A binder for this site on riboflavin kinase from Candidatus Magasanikbacteria bacterium has a mixed surface to cover: a helix and the loop before it, where hydrophobic side chains lie among hydroxyls, charges and exposed backbone. Burying the oily groups pays only if nearby polar groups still find partners. All structures and binding effects here are computed, with outcomes judged from the scores of predicted interfaces, and none is measured.

Target sequence, possibly a single domain: MENNMFTAMVIQGEQFARVLGFPTANLAIPPKILNLDDGVYAALTIIDNVFYNSALIISRDGEKVEVHVLDQDLDLYGKEIAVQYLSFICPIIPCSGKTTLKSVVIFAIEKVRSFFDSYHSN

Starting minibinder, 69 residues: SDEAERILARLIRAGEITPEDLAEMAESLEEAADDPEEAERRIRRHKRKFGPVADGVIEFLMELIREAQ

Predicted complex (target, then binder):
């Protein structure tokens, strides 16, 4: 197994990111196993040998590992998926306001999208 | 709106705004959402602090705040 790849089962978890317009797949893997700092990463989600541009979200305090597949609406529940993380993109900024949280999530997703625009052009 | 989103995306890609600055402006304006006079004062302060970058960011944030209400 490569140091930047892991597999995990998609479990049905919290749907709060769906309310913000960015549904996530919660992964059944403890974040401490991944040896990654908390934050948002550019990543590839691999399902049935198809690669999807994704945001990987690591929150050790919330004990969560989540993936948002960009520009797709996939039902991943119950699937085992592989994730290859590529680059740290930005921190998770704690926010109490709904609008403030949404704006920071939009910032992170746009940065991940910008990474992939460059990544695929090379 | 699509235009406001495109402007924000351009600023983000150019590195002209940080997530901390965006959160600061969003929190400030969200706190004043029900007080138009205070919101106007805060908008002026953000424009002084961030210069022309603030115009597009504030437009985007005010759209989000309106949608949330």
């Amino acid at each position: 197994m490569e140091n930047n790849m892991f597999t995990a089962m998609v479990i049905q978890g919290e749907q709060f990111a769906r309310v913000l317009g960015f549904p996530t797949a919660n992964l059944a893997i403890p974040p401490k196993i991944l040896n990654l700092d908390d934050g948002v990463y550019a990543a590839l989600t691999i399902i049935d040998n198809v690669f999807y541009n994704s945001a990987l979200i690591i929150s050790r305090d919330g004990e969560k590992v989540e993936v948002h597949v960009l520009d797709q609406d996939l039902d991943l529940y119950g699937k085992e998926i592989a994730v290859q993380y590529l680059s740290f993109i930005c921190p998770i900024i704690p926010c109490s306001g709904k609008t403030t949280l949404k704006s920071v999530v939009i910032f992170a997703i746009e940065k991940v999208r910008s990474f992939f625009d460059s990544y695929h052009s090379n | 709106s699509d235009e406001a989103e495109r402007i924000l995306a351009r600023l983000i890609r150019a590195g002209e705004i940080t997530p901390e600055d965006l959160a600061e402006m969003a929190e400030s304006l969200e706190e004043a959402a029900d007080d138009p006079e205070e919101a106007e004062r805060r908008i002026r302060r953000h424009k002084r602090k961030f210069g022309p970058v603030a115009d597009g960011v504030i437009e985007f944030l005010m759209e989000l705040i309106r949608e949330a209400q």

The starting sequence is the first working design. Every candidate changes the working design and is compared with it.

The first candidate is R13P/E30A. Arg13, in binder helix 1, touches target Ser114 and forms a salt bridge with Asp117. Glu30, in helix 2, hydrogen-bonds to the target backbone at Lys98, Thr99 and Thr100. Predicted binding is much weaker, with no reliable pose. Proline may distort helix 1, and alanine cannot cap the exposed start of the target helix as glutamate appears to.

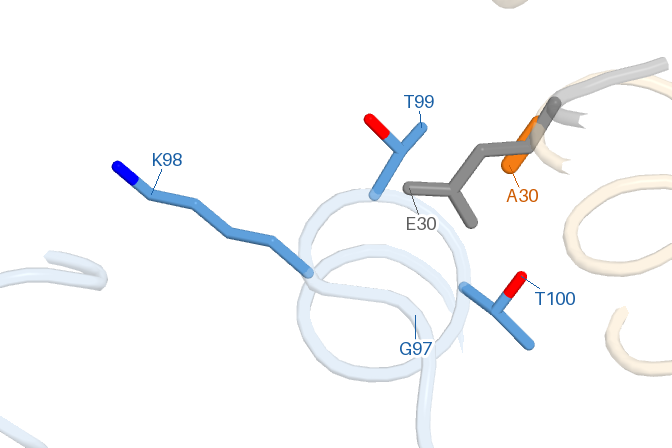
E30A laid onto the earlier pose near target Gly97 to Thr100, with the old side chain gray, the new one orange and target residues blue. These views use one predicted model apiece and draw its polar contacts as dashes; the text goes by what most predictions agree on, which may be fewer bonds.

In I12L/L61F, Ile12 lies against target Phe107, Glu110 and Lys111, while Leu61 in helix 4 grazes Thr99 and Ser103. The pair is far inferior by the score, and its placement is uncertain. Either leucine's different branching or phenylalanine's bulk could spoil the fit.

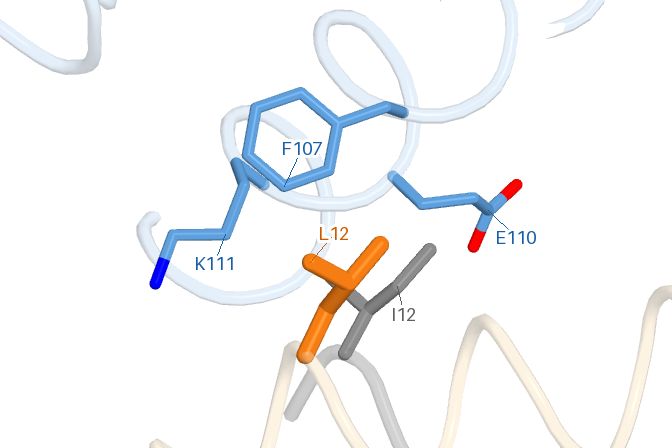
I12L beside target Phe107, Glu110 and Lys111.

A26Y replaces a helix 2 alanine that rests on target Thr100. It is expected to reduce affinity sharply. No dependable complex emerges, plausibly because the chains approach too closely here to admit a ring.

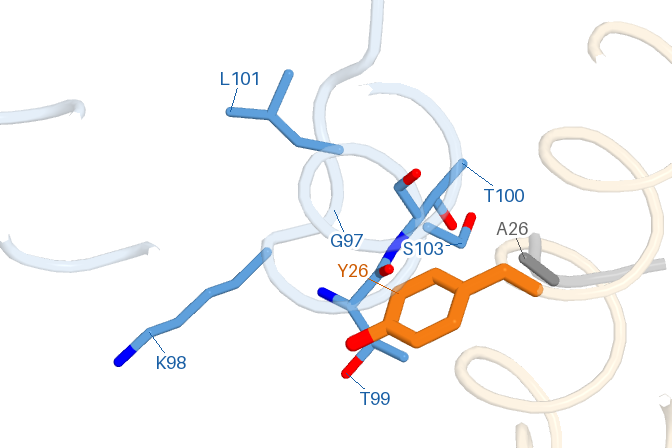
A26Y laid onto the earlier pose near target Gly97 to Leu101 and Ser103.

T18K/E27F alters a loop threonine that brushes target Phe107 and a helix 2 glutamate with a backbone hydrogen bond to Thr100. The predicted effect is positive, and this becomes the working design. Lys18 still only brushes the ring, and Phe27 keeps the bond, so the contacts do not explain the gain. Both changes make the binder less negative, but neither can be credited alone.

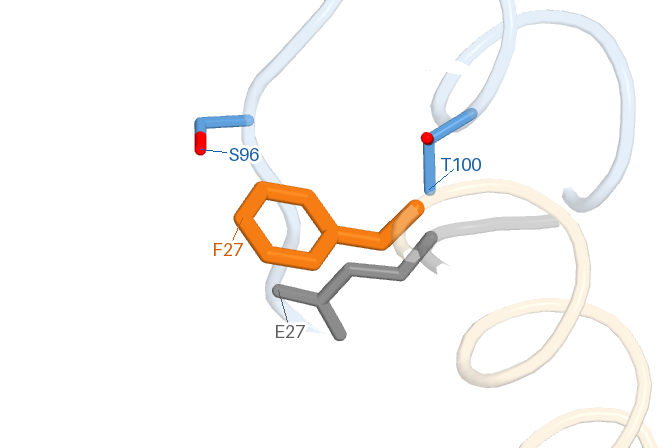
E27F beside target Ser96 and Thr100.

F27Y/E30W changes two binder residues that hydrogen-bond to target Thr100, with Glu30 also bonding to Lys98 and Thr99. Predicted binding is far weaker, and the pose is unresolved. Tryptophan is the likelier cause, since it is bulky and cannot accept hydrogen bonds as a carboxylate does.

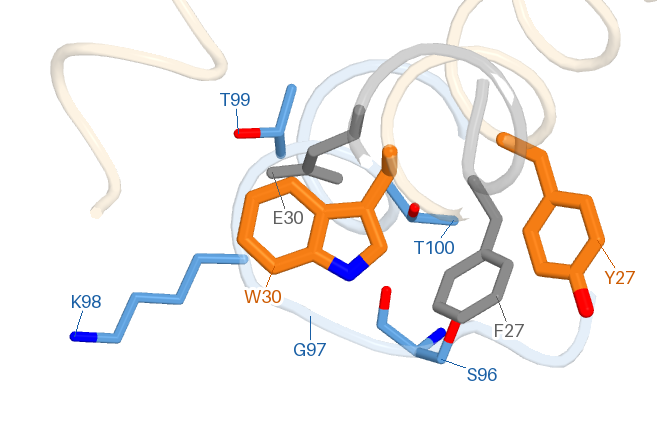
F27Y/E30W beside target Ser96 to Thr100.

L8V/I17R involves two light contacts, Leu8 of helix 1 with target Ile106 and Ile17 of the loop with Phe107. The predicted effect is strongly negative, leaving no trustworthy pose. Valine is shorter and less suited to helices, while arginine brings charge to a hydrophobic patch.

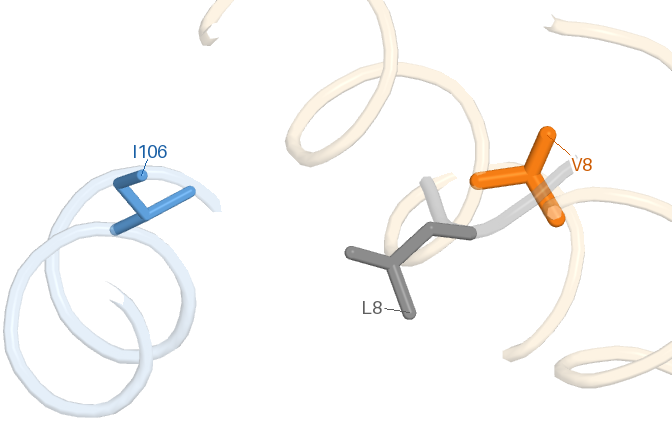
L8V beside target Ile106.

In A23L/F27T, Ala23 just reaches target Ile93, Thr100 and Val104, and Phe27 holds the backbone bond to Thr100. By the score this candidate is greatly inferior, and the model cannot place it firmly. Leucine may crowd the gap, or β-branched threonine may weaken helix 2.

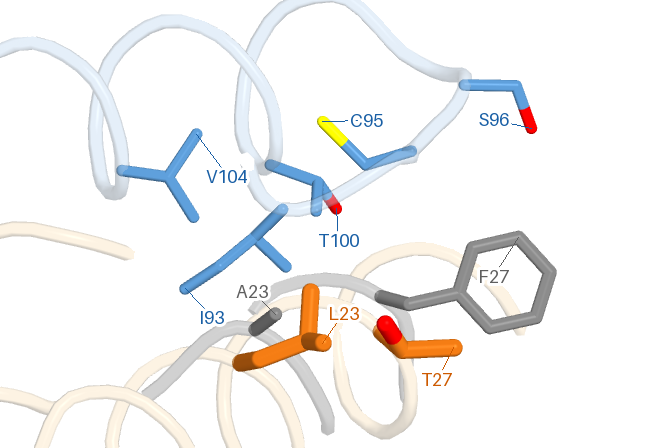
A23L/F27T near target Ile93, Cys95, Ser96, Thr100 and Val104.

R13K swaps an arginine that, in the working design, touches target Ser114 and forms salt bridges with both Glu110 and Asp117. A large loss of affinity is expected, and the pose becomes unreliable. Charge alone seems insufficient: lysine lacks the broad guanidinium group that can span two carboxylates.

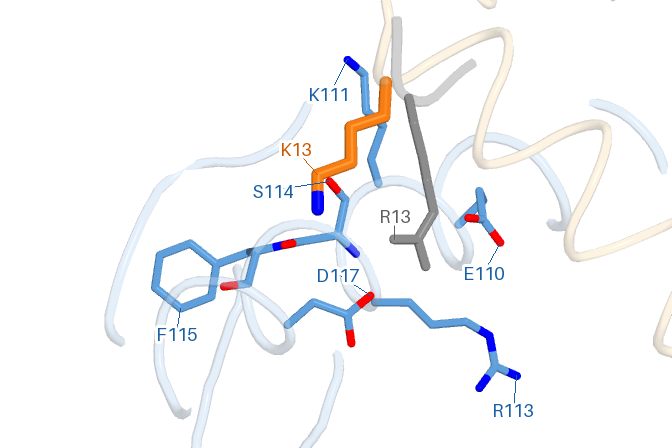
R13K laid onto the earlier pose near target Glu110, Ser114 and Asp117.

I17R/L61S replaces residues at the fringes of target Phe107 and Ser103, respectively. Predicted binding is much weaker, without a settled complex. Such faint contacts explain little, though two hydrophobic side chains turning polar could loosen the binder's own core.

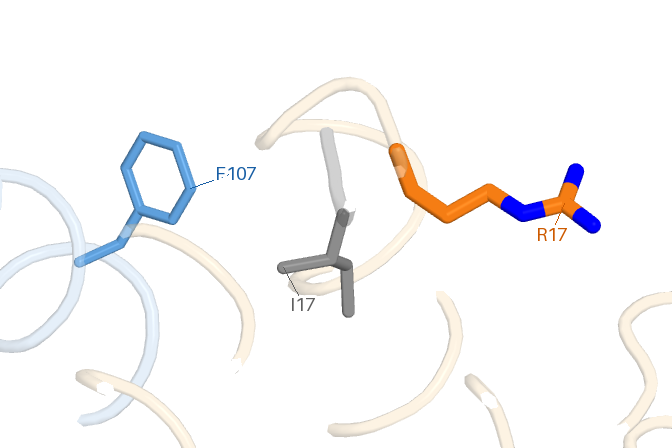
I17R laid onto the earlier pose beside target Phe107.

R13K/E30D keeps the charges of Arg13, which pairs with target Glu110 and Asp117, and Glu30, which bonds to Lys98 through Thr100. The predicted effect is large and negative, with no credible pose. Aspartate may fall short of the target backbone, but R13K already gives a large drop alone, so the cost of E30D is unknown.

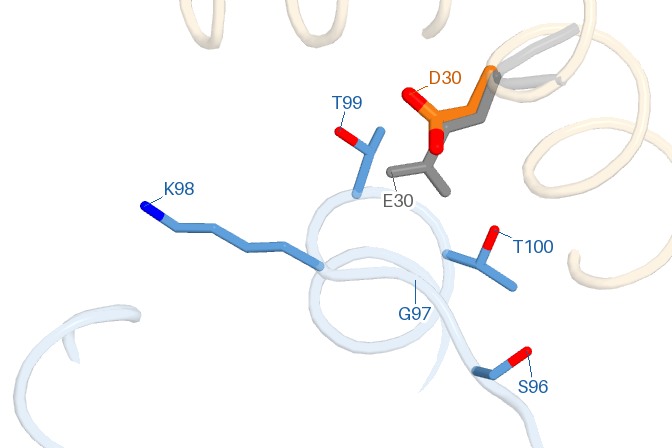
E30D laid onto the earlier pose near target Ser96 to Thr100.

E30L/F60D changes the glutamate at the start of the target helix and a helix 4 phenylalanine that leans on target Ile106. This is expected to reduce affinity greatly, and the binder's position is left in doubt. Both swaps look mismatched, with hydrocarbon facing backbone amides and a charge facing isoleucine.

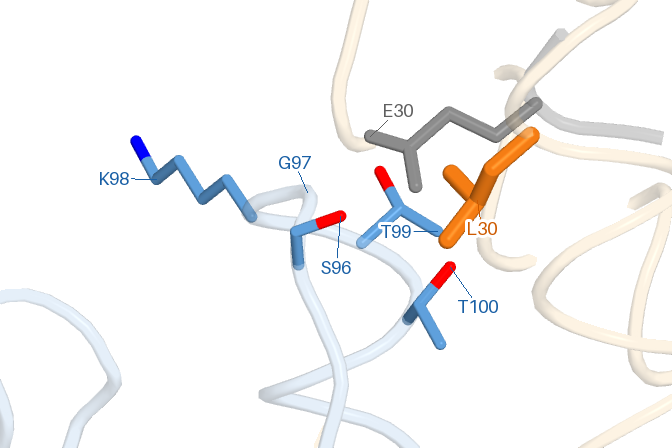
E30L laid onto the earlier pose near target Ser96 to Thr100.

F60I exchanges that same ring, next to target Ile106, for an aliphatic side chain. It is far inferior by the score and yields no convincing pose. Hydrophobicity alone is apparently not enough, and the ring's reach or flat shape may matter.

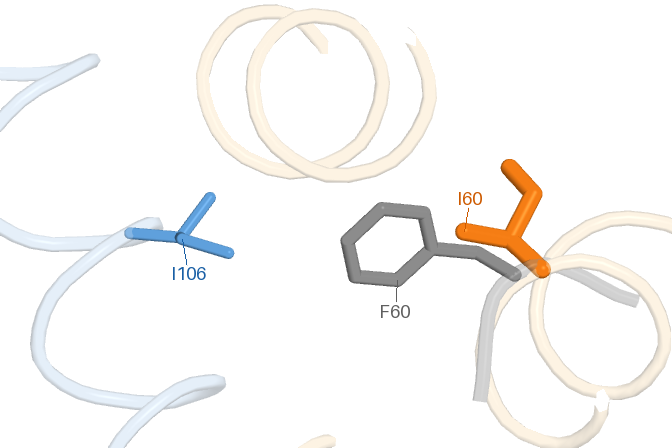
F60I laid onto the earlier pose beside target Ile106.

In A9L/E30T, Ala9 of helix 1 sits against target Glu110, and Glu30 has its hydrogen bonds to Lys98 through Thr100. Predicted binding weakens sharply, and no firm pose remains. Leucine could crowd the target glutamate, while threonine is probably too short to take over the cap.

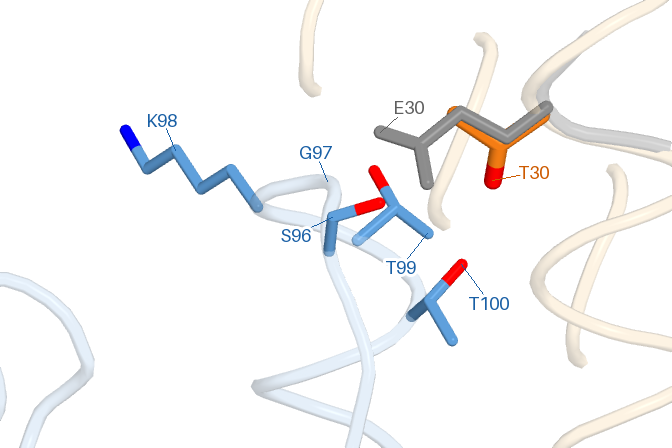
E30T laid onto the earlier pose near target Ser96 to Thr100.

E20L replaces a helix 2 glutamate in contact with target Ile93. The predicted effect is heavily negative, and the complex is poorly defined. The contacts offer no explanation, as leucine would seem a natural partner for isoleucine.

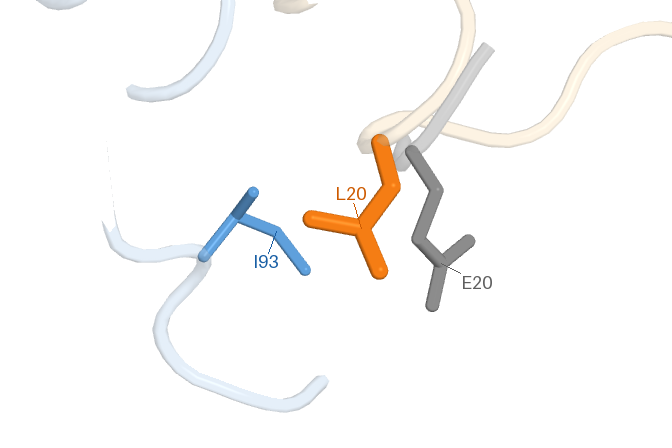
E20L laid onto the earlier pose beside target Ile93.

F27Y/I65N alters Phe27, with its backbone bond to target Thr100, and Ile65 of helix 4, which rests against Thr99. The candidate is much inferior by the score. Tyr27 keeps its bond and Asn65 forms one with Thr99, but binder Arg13 loses contact with target Ser114. The new bond may not repay the lost nonpolar packing, although the tyrosine could share the cost.

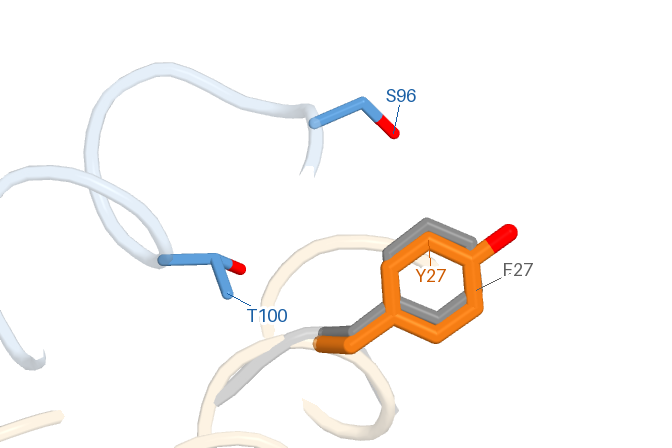
F27Y beside target Ser96 and Thr100.

P19I changes a proline at the start of helix 2 that touches target Ile93 and Phe107. It is expected to enhance affinity and joins the working design. Ile19 keeps both contacts and adds target Cys90, Pro91 and Val104, while binder Glu20 slips away from Ile93. The branched side chain probably fills this hydrophobic hollow between loop and helix more completely.

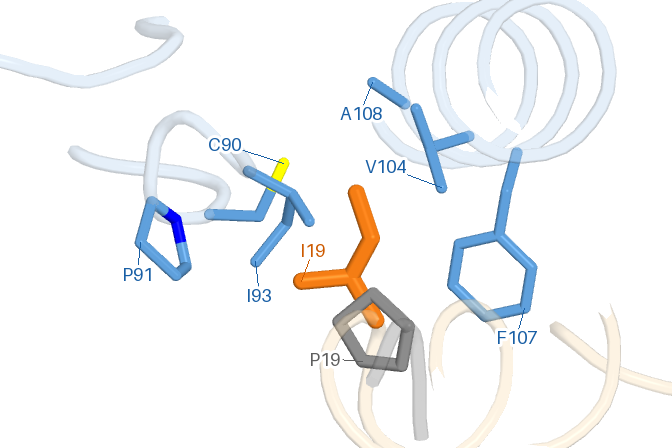
P19I among target Cys90, Pro91, Ile93, Val104, Phe107 and Ala108.

I17L/L61Q replaces Ile17, which skims target Phe107, and Leu61, which skims Ser103. Predicted binding is stronger, and both changes are carried forward. Leu17 now sits against the ring, and Gln61 hydrogen-bonds to target Thr99 and Ser103. Binder Ala26 gains a backbone bond to target Thr100 and Phe27 closes onto it, although binder Glu5 comes near the like charge of target Glu110. Each new side chain seems to suit its surroundings, but their shares cannot be separated.

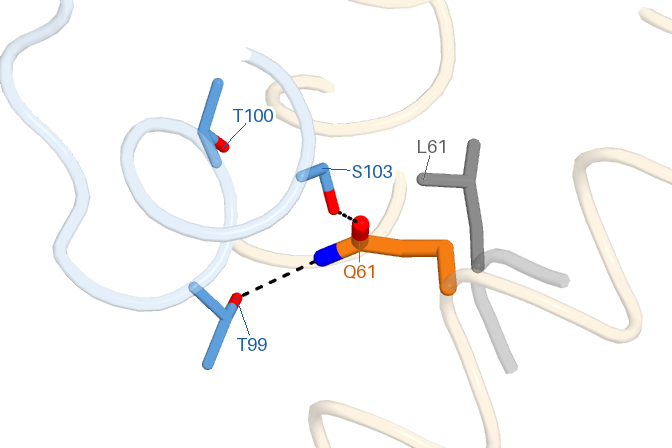
L61Q beside target Thr99, Thr100 and Ser103.

In L22E/L64M, Leu22 of helix 2 lies against target Ser103 and Phe107, and Leu64 of helix 4 against Lys102, Ser103 and Ile106. The predicted effect is strongly negative, with no secure pose. Burying a carboxylate beside the ring is the likelier problem, though methionine is not tested alone.

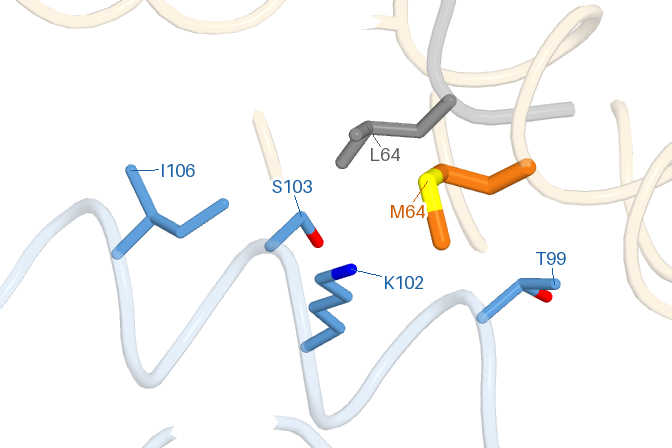
L64M beside target Thr99, Lys102, Ser103 and Ile106.

The best design overall carries I17L/T18K/P19I/E27F/L61Q. It is far superior to the start by the score, and its interface is predicted with confidence.

Final sequence: SDEAERILARLIRAGELKIEDLAEMAFSLEEAADDPEEAERRIRRHKRKFGPVADGVIEFQMELIREAQ

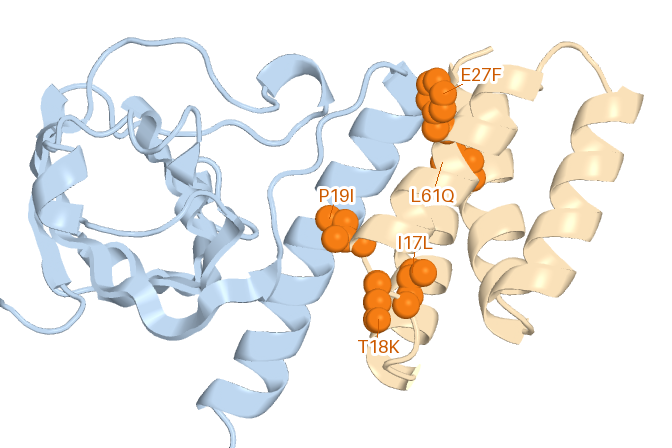
The final complex, with the target pale blue, the binder pale orange and side chains that differ from the start as orange spheres.

The predictions favor a binder that covers the target's hydrophobic patch with closely fitted side chains. Binder Leu8, Ile12, Leu17, Ile19 and Leu22 surround target Phe107, while Phe60 and Leu64 cover Ile106. The clearest single gain is isoleucine at binder position 19, reaching toward the target loop.

At the start of the target helix, the predictions favor hydrogen-bonding partners: binder Glu30 for the exposed backbone, and Gln61 for Thr99 and Ser103. Every candidate lacking Glu30 is far inferior by the score, though each also carries a second change. Nearby, a small Ala26 and Phe27 meet target Thr100, and Ile65 meets Thr99.

The predictions argue against bulk at binder position 26 and, less directly, against charge at 17, 22 or 60. They also discourage the plausible-looking swaps F60I, E20L and R13K, although Glu20 and Arg13 are no longer among the contacts in the final model.